Student: The target is 2-amino-4-hydroxy-6-hydroxymethyldihydropteridine diphosphokinase from Pseudoxanthomonas, and the binder is a nanobody. Residues are numbered sequentially along each chain as shown.
Target sequence: MTTRRYVLLLGSSLESPQVLRLAAELLSAQGLVEATSRCVQGPSVSAGDARHFHNQALVLACGLSPDALVPWLKATEAELGRVPGQAQCVIDIDLACECDAHGIVLWRDDAKLRHPLFVSLMQEVLDQLRGQPGS
Starting nanobody: QVQLVESGGGLVQAGGSLRLSCAASGFTGRILAMYWYRQAPGKEREWVAAILLGLGYTEYADSVKGRFTISRDNAKNTVYLQMNSLKPEDTAVYYCYVRRRGEYWGQGTQVTVSA

The predicted pose of the binder on its target:
Amino acid sequence: MTTRRYVLLLGSSLESPQVLRLAAELLSAQGLVEATSRCVQGPSVSAGDARHFHNQALVLACGLSPDALVPWLKATEAELGRVPGQAQCVIDIDLACECDAHGIVLWRDDAKLRHPLFVSLMQEVLDQLRGQPGS
Amino acid sequence: QVQLVESGGGLVQAGGSLRLSCAASGFTGRILAMYWYRQAPGKEREWVAAILLGLGYTEYADSVKGRFTISRDNAKNTVYLQMNSLKPEDTAVYYCYVRRRGEYWGQGTQVTVSA
């Protein structure tokens, strides 16, 4: 049994959030999307960035290790039109943490979770796992 | 068989226009994005334009912004690159590119812009 669960942070500066839905569809080809947060629109969390973002978290259950997952996430971004040096962030898919089936965090990437928005989105999906019957 | 076939290259005088096309076939499932790259002699391959097919979003390298337009034919897996106000520095082999469970490049089409 090698099913692992990862919280992924999705972001896009496109006006339409539909690219986040397309990203979730591609991620579903690798495993099961078990939880999805609300989609929040707001200014970039980065100082000096004038863009506005749609941000969302999800939980992906799959068999990949982090070392295999991260390159695969980069490939998924490229399938969705991501090119280095673009003015807009078409799609960003970041690995924030790994958790168990009950939403207990096993490890986290603090650099990805410095801003309270991302912590809030992560907690929303972790709470969904704890709320599931028989989990 | 996955194929990307470019066409429309040729010789044109500076200030002229060309329209490139790229036909995609043999892919399983939807192609979500298509790209144009180019490679001038002695230089590295560089990104030119991208289109996100489902949403119609387009983006361009700074060097071609305002002069080149990427578009698609809604009825086909075909994208176009309309190149206007061509300059000698646009001389290159132009490649169509798709990333879909792997990387796929066309054979390329030569564009030559004379002074």
Every structure and every outcome we discuss is computed, and no experiment stands behind any of them.

Student: Take L52E first, in the binder's CDR2. Does it help or hurt?

Tutor: Hurts, and by a large margin in the predictions. In the starting design, L52 rests against the target's L80, one greasy side chain against another. With E52 the model no longer settles on a placement it trusts, so there are no new contacts to read. A likely reason is that glutamate brings a negative charge to a spot where leucine had a hydrophobic neighbor. The starting design remains the running best.

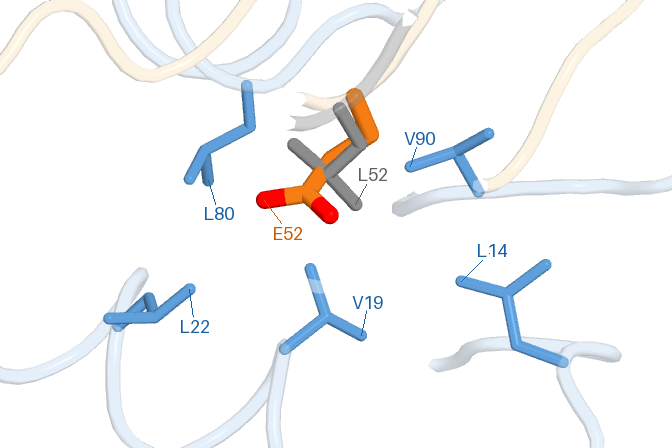
L52E in close-up, old side chain gray and new one orange, with target residues L14, V19, L22, L80 and V90 in blue. These views use one predicted model apiece and draw its polar contacts as dashes; a bond that most other predictions lack is treated as absent in the text.

Student: Next is Y57A, also in CDR2. Will it let the binder engage the target more strongly?

Tutor: No, much less strongly, by prediction. Y57 lies against the target's L14, Q88 and V90. Alanine keeps only a stub of that side chain, and the modelled complex loses its reliable placement. The probable cause is lost size: A57 has too little side chain to cover what the tyrosine covered. The edit is dropped.

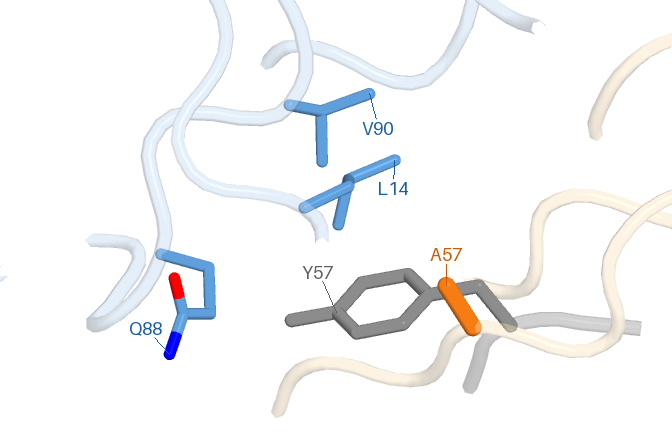
Y57A in close-up, with target residues L14, Q88 and V90.

Student: Now CDR3. Would you be able to tell me whether R100Y damages the interface between this binder and the target?

Tutor: Yes, binding likely suffers, a plain step down in the predictions. R100 forms a salt bridge with the target's E79, its positive charge meeting a negative one. Tyrosine is neutral, so that pairing can't form, which may well be the reason. The model gives no dependable pose for Y100, so whatever it might do instead stays unknown. R100 stays.

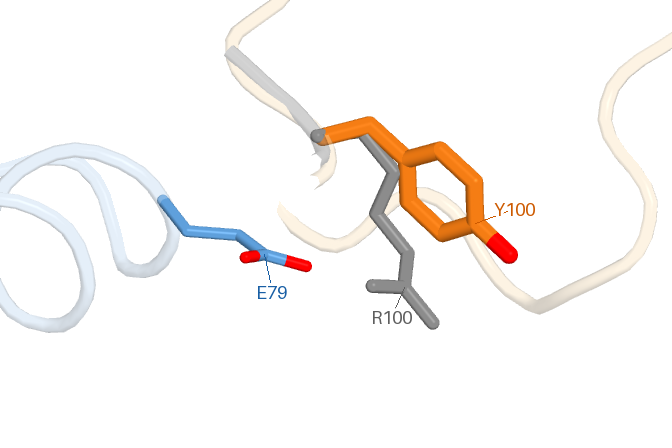
R100Y in close-up, with target residue E79.

Student: Back to position 52, this time with an aromatic residue. What does L52Y do to the binder's affinity for the target?

Tutor: Lowers it, and the predicted drop is large. The starting L52 packs against the target's L80; for Y52 the model finds no arrangement it is sure of. Tyrosine is bulkier than leucine and carries a polar hydroxyl, and either feature could be what this spot resists. This round alone can't separate them. The running best is still the starting design.

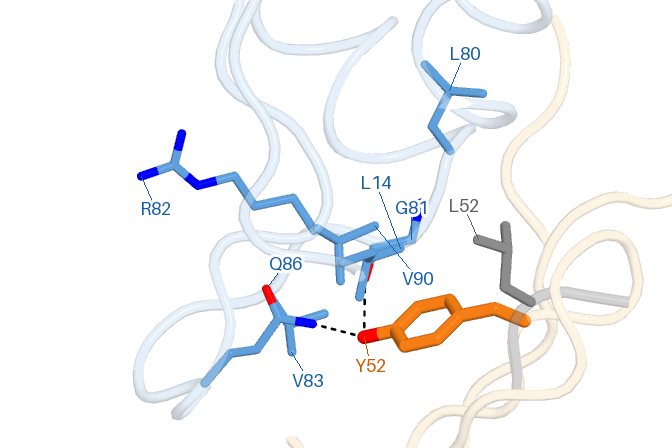
L52Y in close-up, with target residues L14, L80, G81, R82, V83, Q86 and V90.

Student: L52F has the ring without the hydroxyl. Would the binder bind better or worse after it?

Tutor: Worse, apparently, and again by a wide margin in the predictions. Phenylalanine is as hydrophobic as one could ask beside the target's L80, yet the modelled pose is once more unreliable. So greasiness alone isn't enough here. The inference that fits both aromatic edits is size: a ring may simply be too large for the space L52 occupies. L52 is kept.

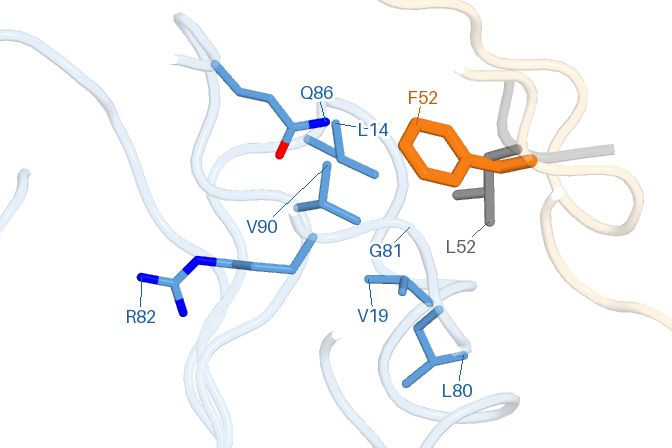
L52F in close-up, with target residues L14, V19, L80, G81, R82, Q86 and V90.

Student: And L52I, which keeps the size and changes the branching. Does that help or hurt?

Tutor: Helps, a clear gain in the predictions. I52 makes only light contact with the target's L14, L80, G81 and V90, where L52 had packed more firmly on L80 alone. Those contacts are spread wider but are weak, so they don't fully explain the gain. What can be said is that isoleucine is hydrophobic and no bulkier than leucine, unlike the glutamate and the two aromatics. L52I is carried forward, and the design with I52 becomes the running best.

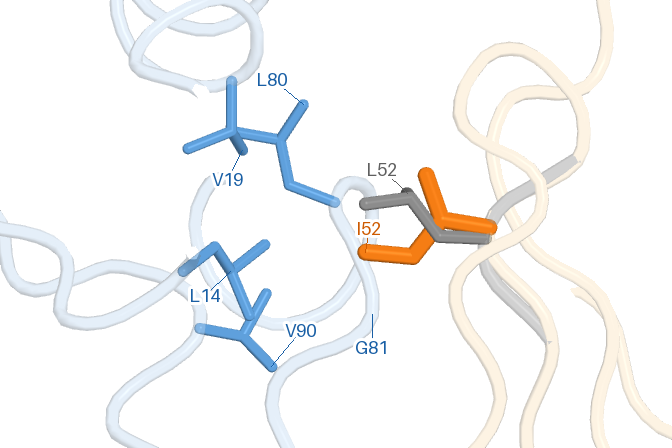
L52I in close-up, with target residues L14, V19, L80, G81 and V90.

Student: On that background, Y57 touches the target's L14 and Q88. Will Y57W let the binder engage the target more strongly?

Tutor: No, less strongly, according to the predictions. The odd part is that W57 touches more of the target: L14 and Q88 as before, plus V90. More contact doesn't bring a better result here. Perhaps tryptophan's extra bulk costs more to accommodate than the added contact returns, though the contacts themselves don't show that. Y57 stays in the running best.

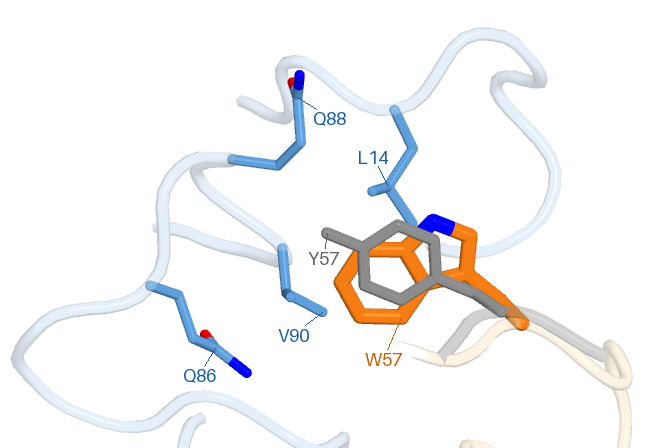
Y57W in close-up, with target residues L14, Q86, Q88 and V90.

Student: In CDR3, R99 lies along the target's A75, A78 and E79. Would you be able to tell me whether R99K damages that interface?

Tutor: Yes, binding likely suffers, a plain loss in the predictions. K99 keeps the positive charge and packs on the same three residues, so the listed contacts don't account for the drop. One possibility is that lysine, with a single amine in place of arginine's broad, flat end group, makes a poorer fit. That is a guess from general chemistry. R99 is retained.

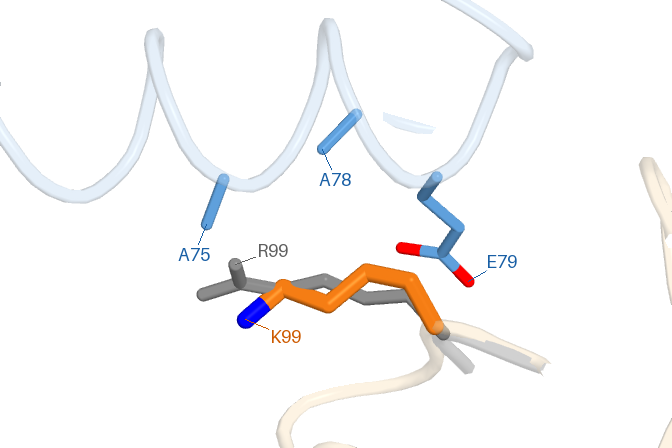
R99K in close-up, with target residues A75, A78 and E79.

Student: What does R100L, one position along, do to the binder's affinity for the target?

Tutor: Lowers it, by prediction, and plainly. R100's salt bridge with the target's E79 disappears, and L100 makes only slight contact with that same residue. Leucine has no charge to offer a glutamate, which is the likely reason. It also agrees with the earlier R100Y round, where another neutral side chain did worse. The running best keeps R100.

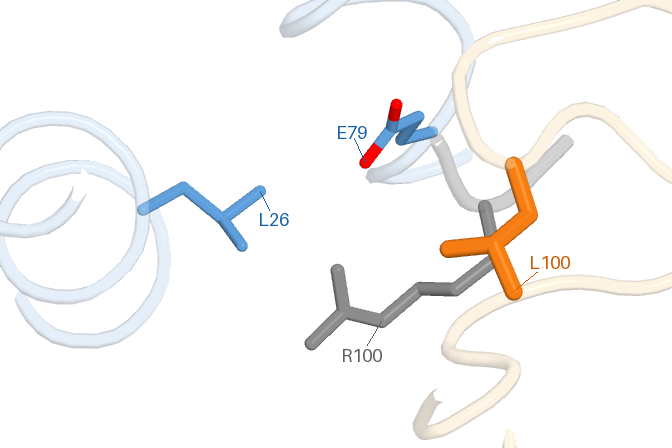
R100L in close-up, with target residues L26 and E79.

Student: Then R99Y. Would the binder bind better or worse after it?

Tutor: Worse, apparently; the predictions show a plain decline. Y99 still packs on the target's A75, A78 and E79, just as R99 does. The visible change is next door: the backbone of the binder's R101 loses its hydrogen bond to E79. Swapping a long charged side chain for a ring may have shifted the loop slightly, but that is inference. R99 stays put.

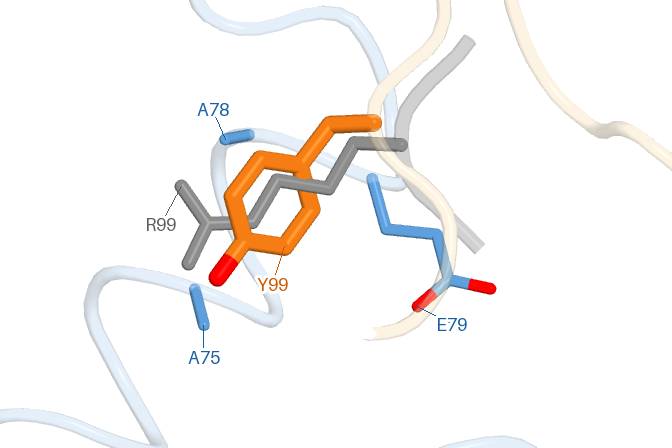
R99Y in close-up, with target residues A75, A78 and E79.

Student: Position 57 again, with a smaller polar residue. Does Y57N help or hurt?

Tutor: Neither; it is predicted to come out about level with the running best. N57 keeps the packing on the target's L14 but gives up Q88. Since alanine did far worse here, asparagine's somewhat larger, polar side chain may be enough to hold the position where a bare methyl isn't. With no gain to show, the edit isn't carried forward, and Y57 remains.

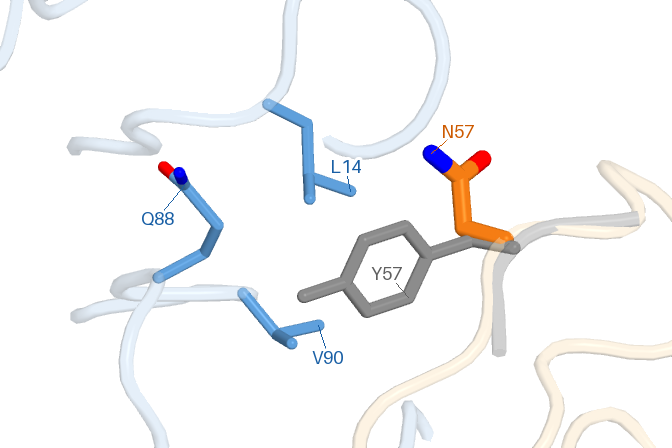
Y57N in close-up, with target residues L14, Q88 and V90.

Student: Moving to CDR1, L32 packs on the target's L26. Will L32Y let the binder engage the target more strongly?

Tutor: Yes, more strongly, a clear predicted improvement. Y32 packs on the target's L22, E25, L26 and L80, and also hydrogen-bonds with E25. Elsewhere, the binder's E59 picks up a hydrogen bond to the target's Q86. Tyrosine probably suits this patch because its ring can lie against leucines while its hydroxyl can pair with a polar neighbor. L32Y joins L52I in the running best.

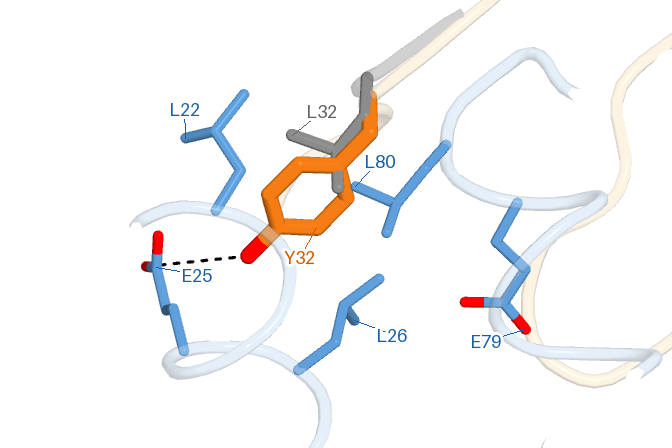
L32Y in close-up, with target residues L22, E25, L26, E79 and L80.

Student: Would you be able to tell me whether Y57H damages the interface between this updated binder and the target?

Tutor: No, it likely benefits binding, with a clear gain in the predictions. The contacts are mixed. H57 holds on to the target's L14 but not Q88, and E59 loses its hydrogen bond to Q86, while I52 now packs on V90. That tally doesn't explain the gain by itself. Histidine is a ring smaller than tyrosine's, and the reduced bulk may let the neighboring I52 sit closer. Y57H is carried forward, so the running best now has Y32, I52 and H57.

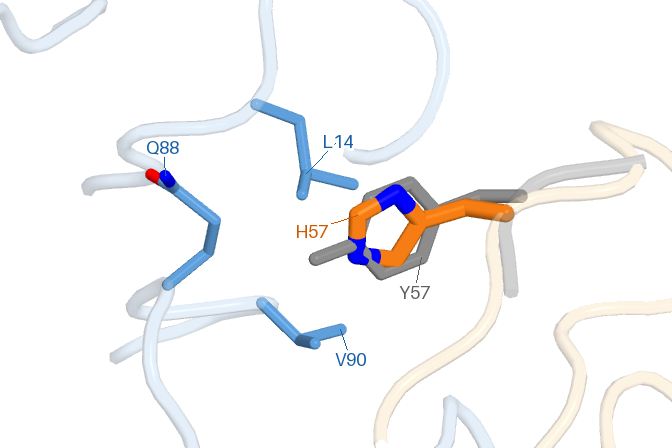
Y57H in close-up, with target residues L14, Q88 and V90.

Student: E59, at the end of CDR2, packs on the target's Q86 and Q88, and its side chain hydrogen-bonds to the backbone of A87 and Q88. What does E59S do to the affinity?

Tutor: Nothing meaningful; predicted affinity holds steady. S59 loses the bonds to the backbone of A87 and Q88, and the packing on Q88. It still packs on Q86 and gains a hydrogen bond to it. Serine is short but polar, so that one new bond may offset what the longer glutamate supplied. A tie doesn't replace the running best, and E59 stays.

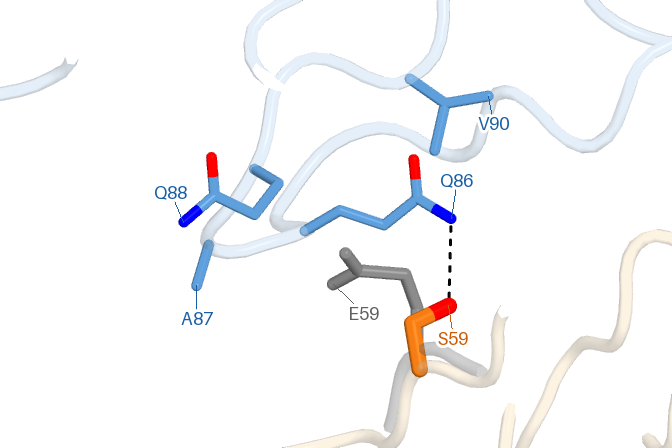
E59S in close-up, with target residues Q86, A87, Q88 and V90.

Student: In CDR1, A33 packs on the target's L80 and pairs backbone to backbone with E79 through a hydrogen bond. Would the binder bind better or worse after A33P?

Tutor: Worse, apparently, and by a lot in the predictions. The model can't place P33 with any confidence. Proline's ring stiffens the backbone and takes away its N–H, so a position that works through its backbone is a likely place for it to cause trouble. A33 is kept.

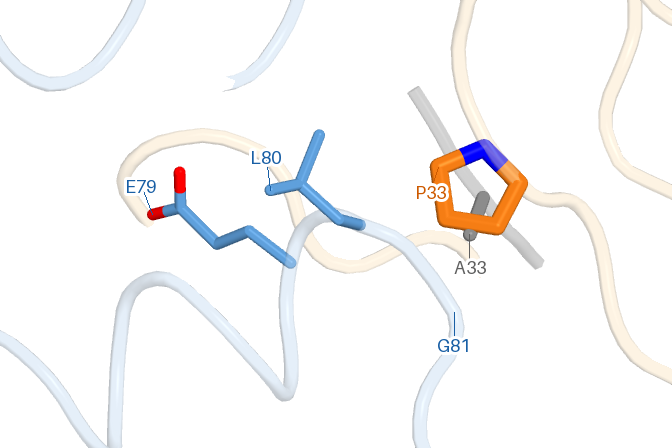
A33P in close-up, with target residues E79, L80 and G81.

Student: Y35 is also in CDR1. Its side chain hydrogen-bonds to the backbone of the target's A78, G81 and R82, and it packs on G81 and V83. Does Y35D help or hurt?

Tutor: Hurts, with a large predicted loss. D35 makes only faint contact with V83, and the hydrogen bonds are gone. The damage spreads: A33 loses both its backbone bond with E79 and its packing on L80, and R101's backbone bond to E79 goes too. Y32 newly packs on E79, which evidently doesn't make up for it. Aspartate is short, charged and without a ring, so it probably can't do tyrosine's double job. Y35 stays.

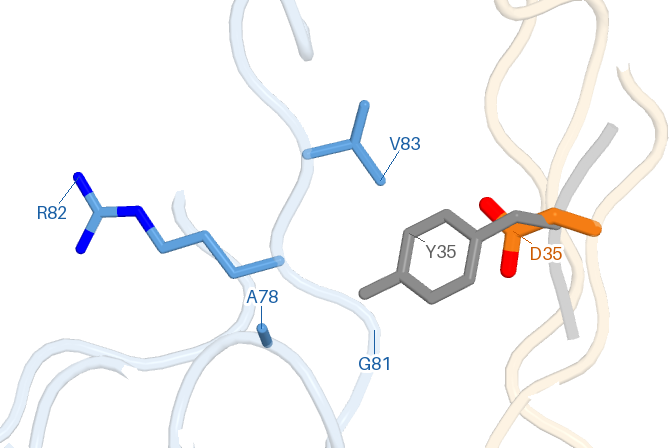
Y35D in close-up, with target residues A78, G81, R82 and V83.

Student: So which design stands at the end?

Tutor: The one carrying L32Y/L52I/Y57H, which is predicted to be far better than the start.
Final nanobody: QVQLVESGGGLVQAGGSLRLSCAASGFTGRIYAMYWYRQAPGKEREWVAAIILGLGHTEYADSVKGRFTISRDNAKNTVYLQMNSLKPEDTAVYYCYVRRRGEYWGQGTQVTVSA

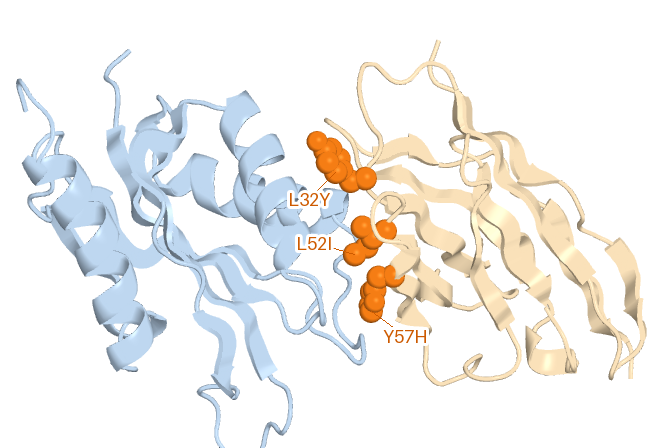
The whole final complex, target pale blue and binder pale orange, with the side chains that differ from the start, at positions 32, 52 and 57, as orange spheres.

Student: What does this target want from a binder, then?

Tutor: The predictions favor a binder that reads its surface in three parts. Around the target's E79, they favor arginine at 99 and 100. At 100 both neutral replacements lose the salt bridge and do worse; at 99 even lysine falls short, for reasons the contacts leave open. The backbones of A33 and R101 also bond to E79, so avoid proline at 33.

Beside the target's L22, E25, L26 and L80, position 32 favors tyrosine, a ring with a polar end, over leucine. Y35 looks central, bonding to the target's backbone and packing on G81 and V83, though aspartate is the only replacement tried.

Near L14, L80 and V90, position 52 favors a compact hydrophobic residue, isoleucine over leucine; avoid charge and aromatic bulk. Position 57 favors a mid-sized polar side chain: histidine does best, asparagine matches tyrosine, and both alanine and tryptophan do worse. At 59, by Q86 to Q88, glutamate and serine come out level, so a polar residue seems to suffice. The other contacts, such as L55 on Q18, V19 and L22, or R30's salt bridge with E25, were never varied, so their weight remains unknown.